Q: How does a binder grip a site that combines charged helical side chains with a loop bearing a phenylalanine and polar backbone groups? The target is an anti-sigma factor from Streptomyces, possibly a single domain: MENAEIIIKLNPDEAMVLSDWLERVQMTDLSRLVDDEAVWAPIRRLAGTLDKSLPGIFAADYGERLSSARRRLRPASGDAANDHATSD

The starting design is an 89-residue minibinder: SSITFLSEDEVLVQIPFPPGPTIPEVYAKVEAAMQEAVNLLEDEEIKALKKSYRKQIEELGKKLAELEAAGIGLDEPFIITFRNRLSPN

Modelled complex:
């Protein structure tokens, strides 16, 4: 039991949205929110694992792929009411 | 393309092009080369590479957009080079 791994399964949209968030988190000064630096170890591992597994993080249309993934994941995304969330 | 470690904290990604690529072909080859580089890196190094890339690809995109607007083709061979720091400094 003590050396068991925990497996997290994400679909490609979830993985892309999380990868983008983790990239931003790692580049932001969060010293006021972070009580203990140990949290960065799992964050670095998750971000690196996702980046090795995902196609498209270096694609020219990355912004479009990210916007589409976000749209599909938001509640009520079946109605096309989401134009302003995808502008950069 | 080639990936050269200049030191423990710098990697050079060089992407050669024969004459006449389209802009989408340039971007596709850049994407493939950067993914190749990520696959060679540790997690902390990937963070630094992505930061370096985001800045450099923006600069490349501006140059390519200028050429496209001017109607200037990519008629000579060239090499795109990304020089990337792998440390947070």
């Amino acid at each position: 039991m003590e050396n068991a791994e925990i497996i997290i399964k994400l679909n490609p949209d979830e993985a892309m949205v999380l990868s983008d968030w983790l990239e931003r988190v790692q580049m932001t000064d969060l010293s006021r929110l972070v009580d203990d630096e140990a949290v960065w170890a799992p964050i670095r591992r998750l971000a690196g694992t996702l980046d090795k597994s995902l196609p498209g993080i270096f694609a020219a249309d990355y912004g479009e792929r990210l916007s589409s993934a976000r749209r599909r994941l938001r509640p009520a995304s079946g109605d096309a009411a989401n134009d302003h969330a995808t502008s950069d | 393309s080639s990936i050269t470690f200049l030191s423990e904290d710098e990697v050079l990604v060089q992407i050669p092009f024969p004459p006449g690529p389209t802009i989408p072909e340039v971007y596709a080859k850049v994407e493939a080369a950067m993914q190749e580089a990520v696959n060679l890196l540790e997690d902390e190094e990937i963070k630094a590479l992505k930061k370096s890339y985001r800045k450099q690809i923006e600069e490349l995109g501006k140059k390519l957009a200028e050429l496209e607007a001017a109607g200037i083709g990519l008629d000579e061979p060239f090499i795109i080079t990304f020089r990337n720091r792998l440390s947070p400094n």

A: It has to cover nonpolar surface while giving partners to the polar groups it buries. All structures and outcomes here are computed, not measured. Residues written with a letter and number belong to the target unless marked as the binder's; "position" always refers to the binder.

Q: Take L to Q at position 41, a loop residue whose backbone hydrogen-bonds to target K52. Would that be worth keeping?

A: Not especially; predicted binding barely changes, so the start remains the working design. The bond survives, presumably because it needs no particular side chain.

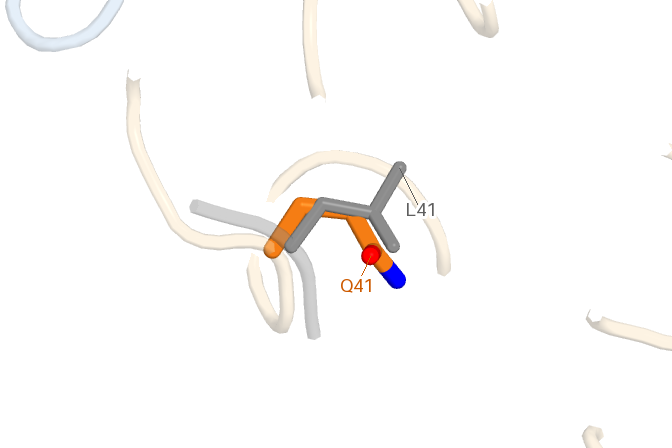
L to Q at position 41, old side chain gray and new orange, with no target residue (blue in other close-ups) near enough to draw. Here and below, any dashes link polar atoms that lie close in one sampled model; the text goes by what most predictions agree on, which may be fewer bonds.

Q: In helix 1, position 31 rests against target F58 and A59, and position 39 grazes K52. Is E to K at 31, with N to D at 39, worth synthesizing?

A: No, it is predicted to bind worse. No reliable bound arrangement emerges, so contacts cannot explain the loss.

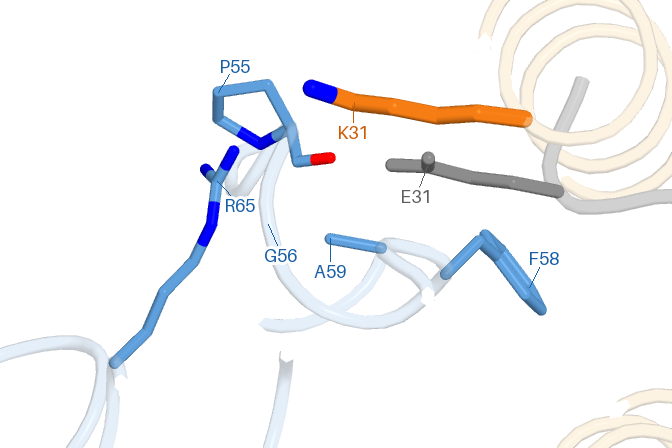
E to K at position 31, with target G56, F58 and A59.

Q: In helix 2, position 50 forms salt bridges with target E23 and D51, while position 54 pairs with E23, bonds to the I57 backbone and touches Y62. Summarise the consequence of K to H at 50 with R to P at 54.

A: Greatly reduced predicted binding, with no trustworthy placement. Removing both positive charges likely leaves the target's acids unpartnered, and proline may disrupt the helix.

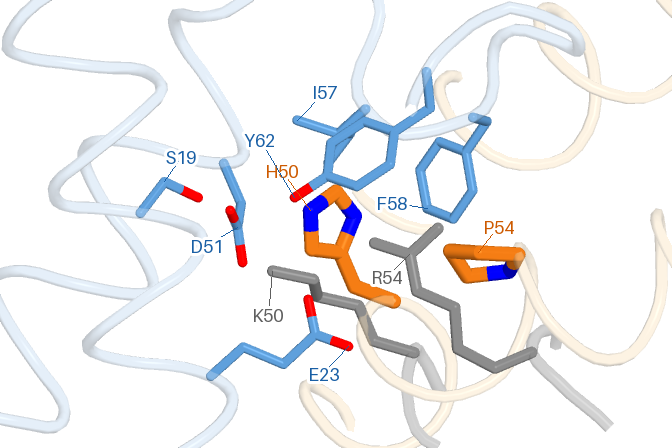
K to H at position 50 and R to P at 54, overlaid on the earlier pose, with target E23, D51 and Y62.

Q: Say we engineer K to Q at position 51, which touches target M27, and G to K at 61, which has no steady contact, both in helix 2. Gain, loss or neither?

A: A predicted gain, making this the working design. Glutamine keeps the M27 contact, and lysine reaches A60, hydrogen-bonding to its backbone. Replacing glycine may also steady the helix, but neither change can take sole credit.

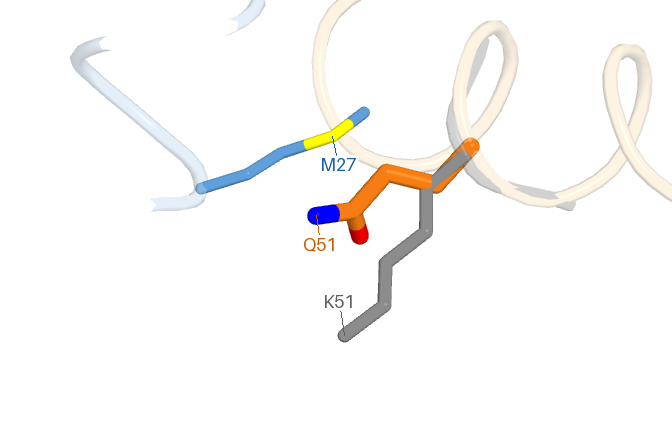
K to Q at position 51, with target M27.

Q: Position 47 in helix 2 touches target Q26 and bonds to its backbone. Were the binder to carry K to A there, how would it fare?

A: Better, by the predictions, so it becomes the working design. Alanine gives up the bond but sits against both Q26 and M27, suggesting that a small side chain fits this target helix more snugly.

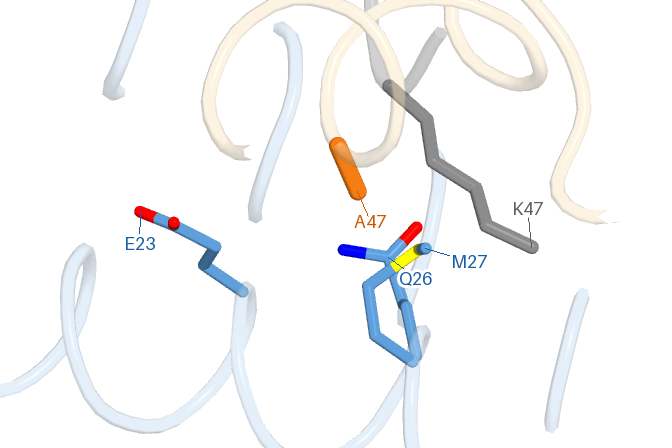
K to A at position 47, with target E23, Q26 and M27.

Q: Would you keep or drop E to K at position 44, which lies against target R44, with I to L at 57, which lacks a steady contact, both in helix 2?

A: Keep both in the working design; modelled binding improves. Lysine still touches R44, and leucine brushes A59 and A60. Binder I46, A47 and K61 add contacts, so the helix may seat better overall.

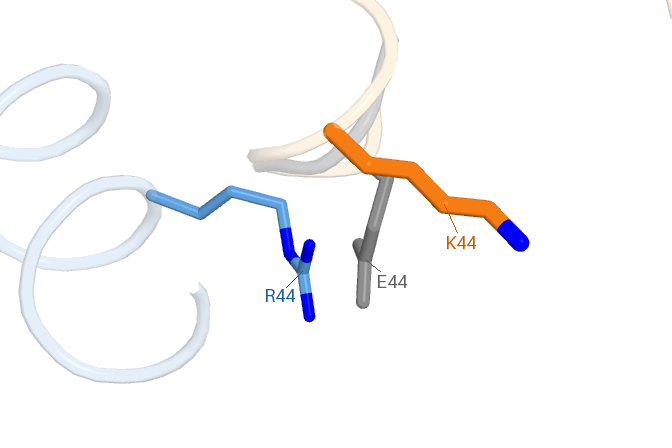
E to K at position 44, with target R44.

Q: Positions 34 in helix 1 and 53 in helix 2 touch target F58, and 53 also bonds to its backbone. Would M to Q at 34 with Y to W at 53 be worth adopting?

A: No, predicted binding falls sharply. Both still touch F58, but the bond goes, and binder Q35 and L49 lose contact with it. Added polarity and bulk may spoil the fit around the ring.

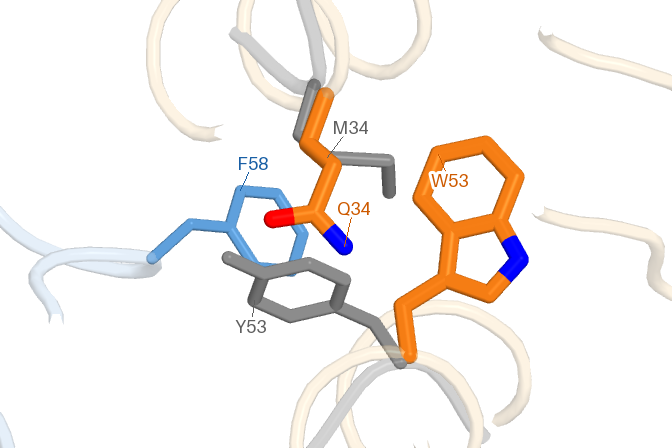
M to Q at position 34 and Y to W at 53, with target F58.

Q: Position 31 now bonds to the target G56 backbone besides touching F58 and A59, and 41 still bonds to K52. Is E to Q at 31 with L to E at 41 worth making?

A: No, it is expected to bind far worse. The K52 bond stays, but glutamine leaves G56 and A59 for the F58 backbone, where binder Y53 loses its bond. That rearrangement may be responsible.

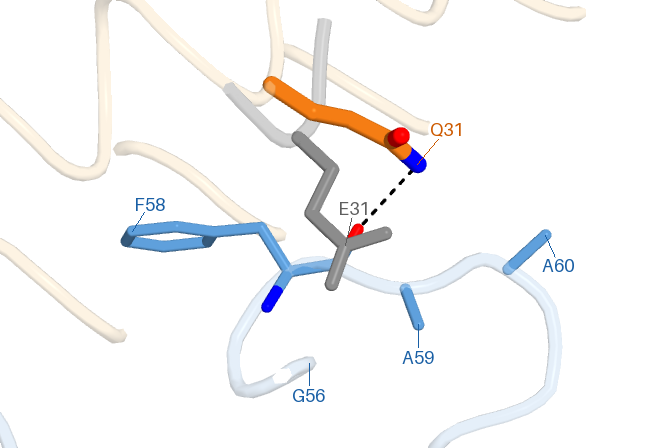
E to Q at position 31, with target G56, F58 and A59.

Q: What follows from V to L at position 38, on target F58, with A to S at 48, on M27?

A: Essentially unaltered predicted binding, and the working design stands. Leucine adds contact with D51 while serine only skims M27, so gains and losses may cancel.

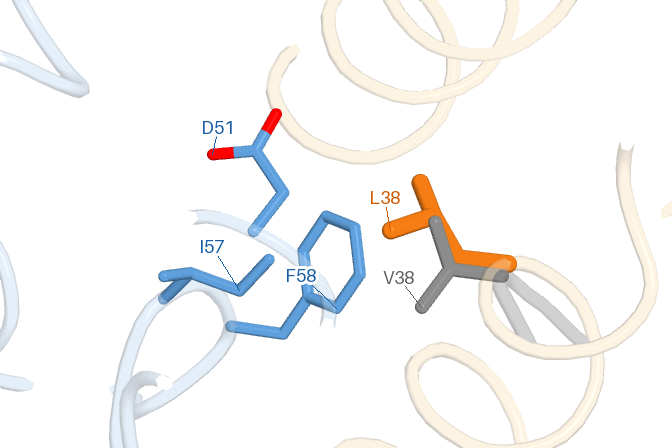
V to L at position 38, with target D51, I57 and F58.

Q: Suppose we combine E to L at position 31, against target G56, F58 and A59, with K to W at 44, against R44. Gain, loss or neither?

A: A large predicted loss. Tryptophan still meets R44, but leucine keeps only F58, and binder Y27 leaves A60. Leucine's inability to hydrogen-bond to the loop may contribute.

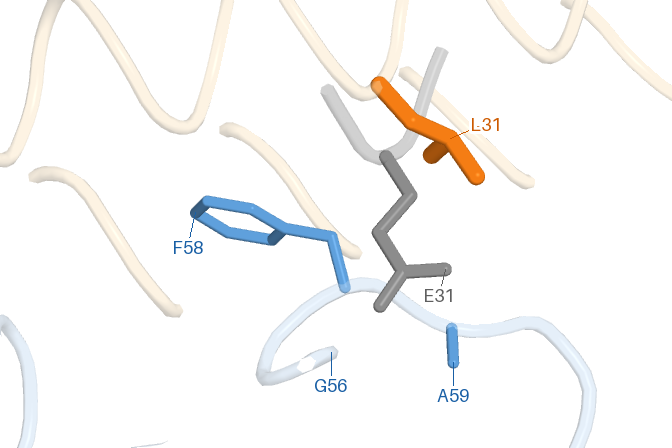
E to L at position 31, with target G56, F58 and A59.

Q: Position 46 touches target D51 and K52, while 54 pairs with E23 and touches Y62. How would I to L at 46 with R to Q at 54 fare?

A: It is predicted to fare far worse than the working design, with no dependable bound model. Both designs lacking this arginine suffer, suggesting that its salt bridge matters, though neither isolates it.

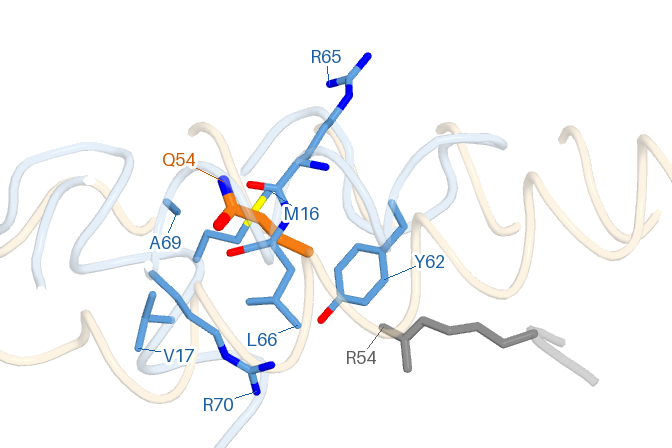
R to Q at position 54, overlaid on the earlier pose, with target M16, Y62 and R65.

Q: Keep or drop A to Q at position 47, against target E23, Q26 and M27, with K to W at 61, bonded to the A60 backbone?

A: Drop it; computed binding suffers badly. Glutamine retains only Q26, and tryptophan touches A60 without the bond. Binder A48 also leaves M27, as though the larger neighbour pushes the helices apart.

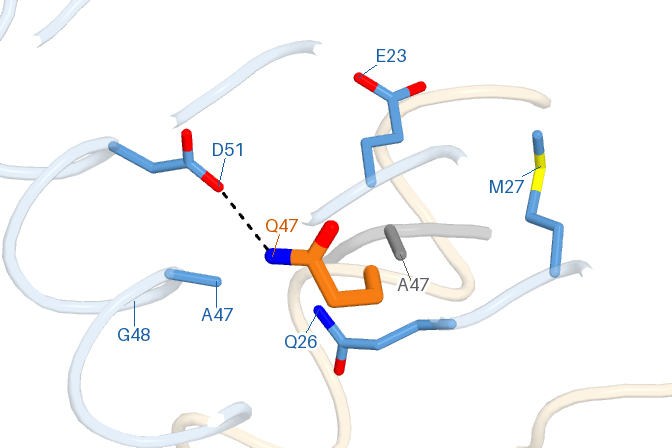
A to Q at position 47, with target E23, Q26 and M27.

Q: Position 27 in helix 1 rests on target A60, and 57 brushes A59 and A60. Would Y to L at 27 with L to V at 57 be worth keeping?

A: No, predicted binding declines. Leucine still reaches A60, but valine makes no lasting contact. The smaller pair may cover the loop less well.

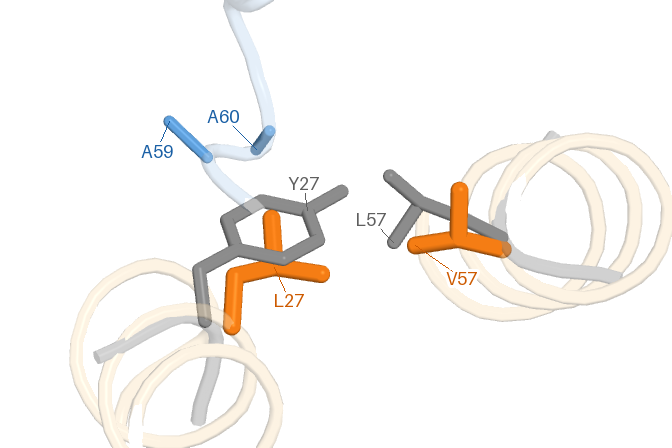
Y to L at position 27 and L to V at 57, with target A59 and A60.

Q: Is K to V at position 61, the partner of the target A60 backbone, worth synthesizing for tighter binding?

A: Probably not; predicted binding looks unchanged, and lysine stays. Valine has no steady contact, so that hydrogen bond seems dispensable.

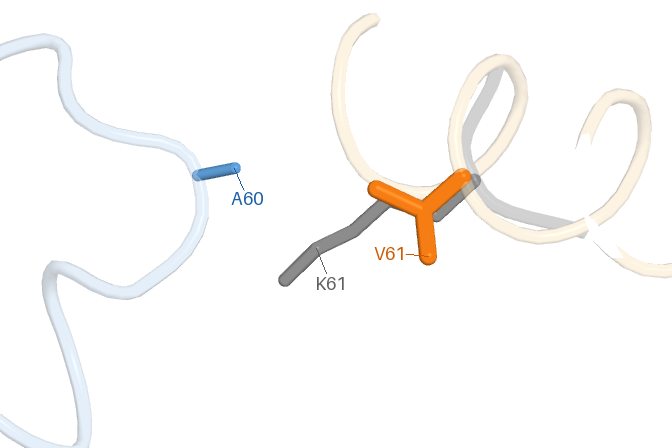
K to V at position 61, with target A60.

Q: Sum up M to W at position 34, on target F58, with K to N at 44, on R44.

A: Reduced binding is expected. Both contacts persist, although binder K50 loses touch with F58. Tryptophan may crowd the ring, but the contacts give no clear explanation.

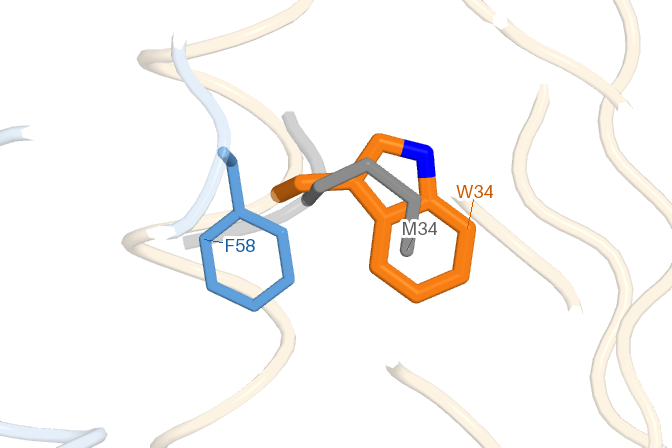
M to W at position 34, with target F58.

Q: Position 43 in helix 2 touches target R44 and G48 and forms a salt bridge with K52. Say we pair D to E there with A to M at 47, against E23, Q26 and M27. Gain, loss or neither?

A: A large modelled loss. Glutamate touches R45 and G48 without the salt bridge, and methionine keeps only Q26. Binder A48 and P88 leave M27, again suggesting little room at 47.

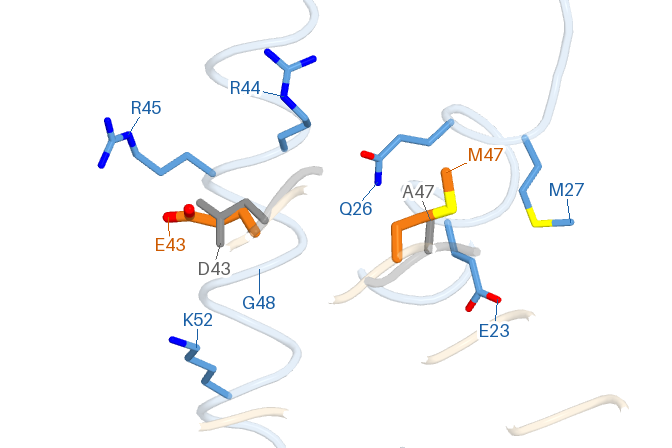
D to E at position 43 and A to M at 47, with target Q26, M27, R45 and K52.

Q: Positions 35 in helix 1 and 49 in helix 2 touch target F58, and 35 bonds to the D51 backbone. How would Q to M at 35 with L to F at 49 compare?

A: It is predicted to do better, and both changes carry forward. Methionine loses the bond but lies against K52 and F58, while phenylalanine meets F58. Together they plausibly give the ring a more hydrophobic enclosure.

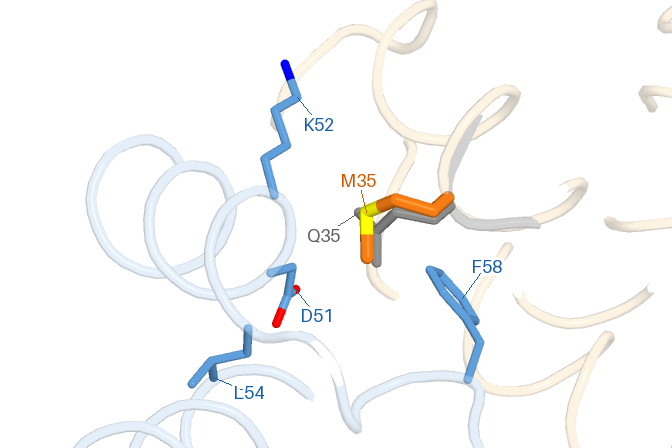
Q to M at position 35, with target D51, K52 and F58.

Q: Which design is best overall?

A: That last one, predicted to bind far better than the start: SSITFLSEDEVLVQIPFPPGPTIPEVYAKVEAAMMEAVNLLEDKEIAAFKQSYRKQLEELKKKLAELEAAGIGLDEPFIITFRNRLSPN

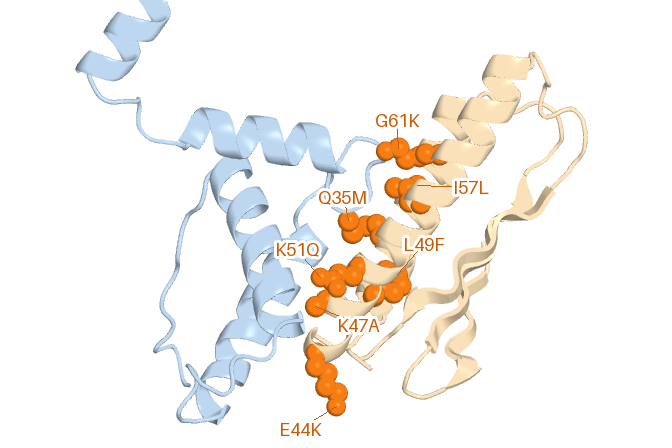
The final complex, target pale blue and binder pale orange, with side chains that differ from the start as orange spheres.

Q: What does this target want from a binder?

A: The predictions favor surrounding target F58 with nonpolar and aromatic side chains: binder M34, M35, V38, F49 and Y53. Binder E31 and Y27 cover the same loop. The predictions also favor positive charges facing the target's acids, with binder K50 pairing with E23 and D51, and binder R54 with E23. Position 47 is best kept small against target Q26 and M27, while 41 and 61 tolerate some variation.

Most changes come in pairs, so individual blame is uncertain. Still, the predictions argue against removing those positive charges, enlarging position 47, replacing glutamate at 31, or putting a polar or very bulky residue at 34.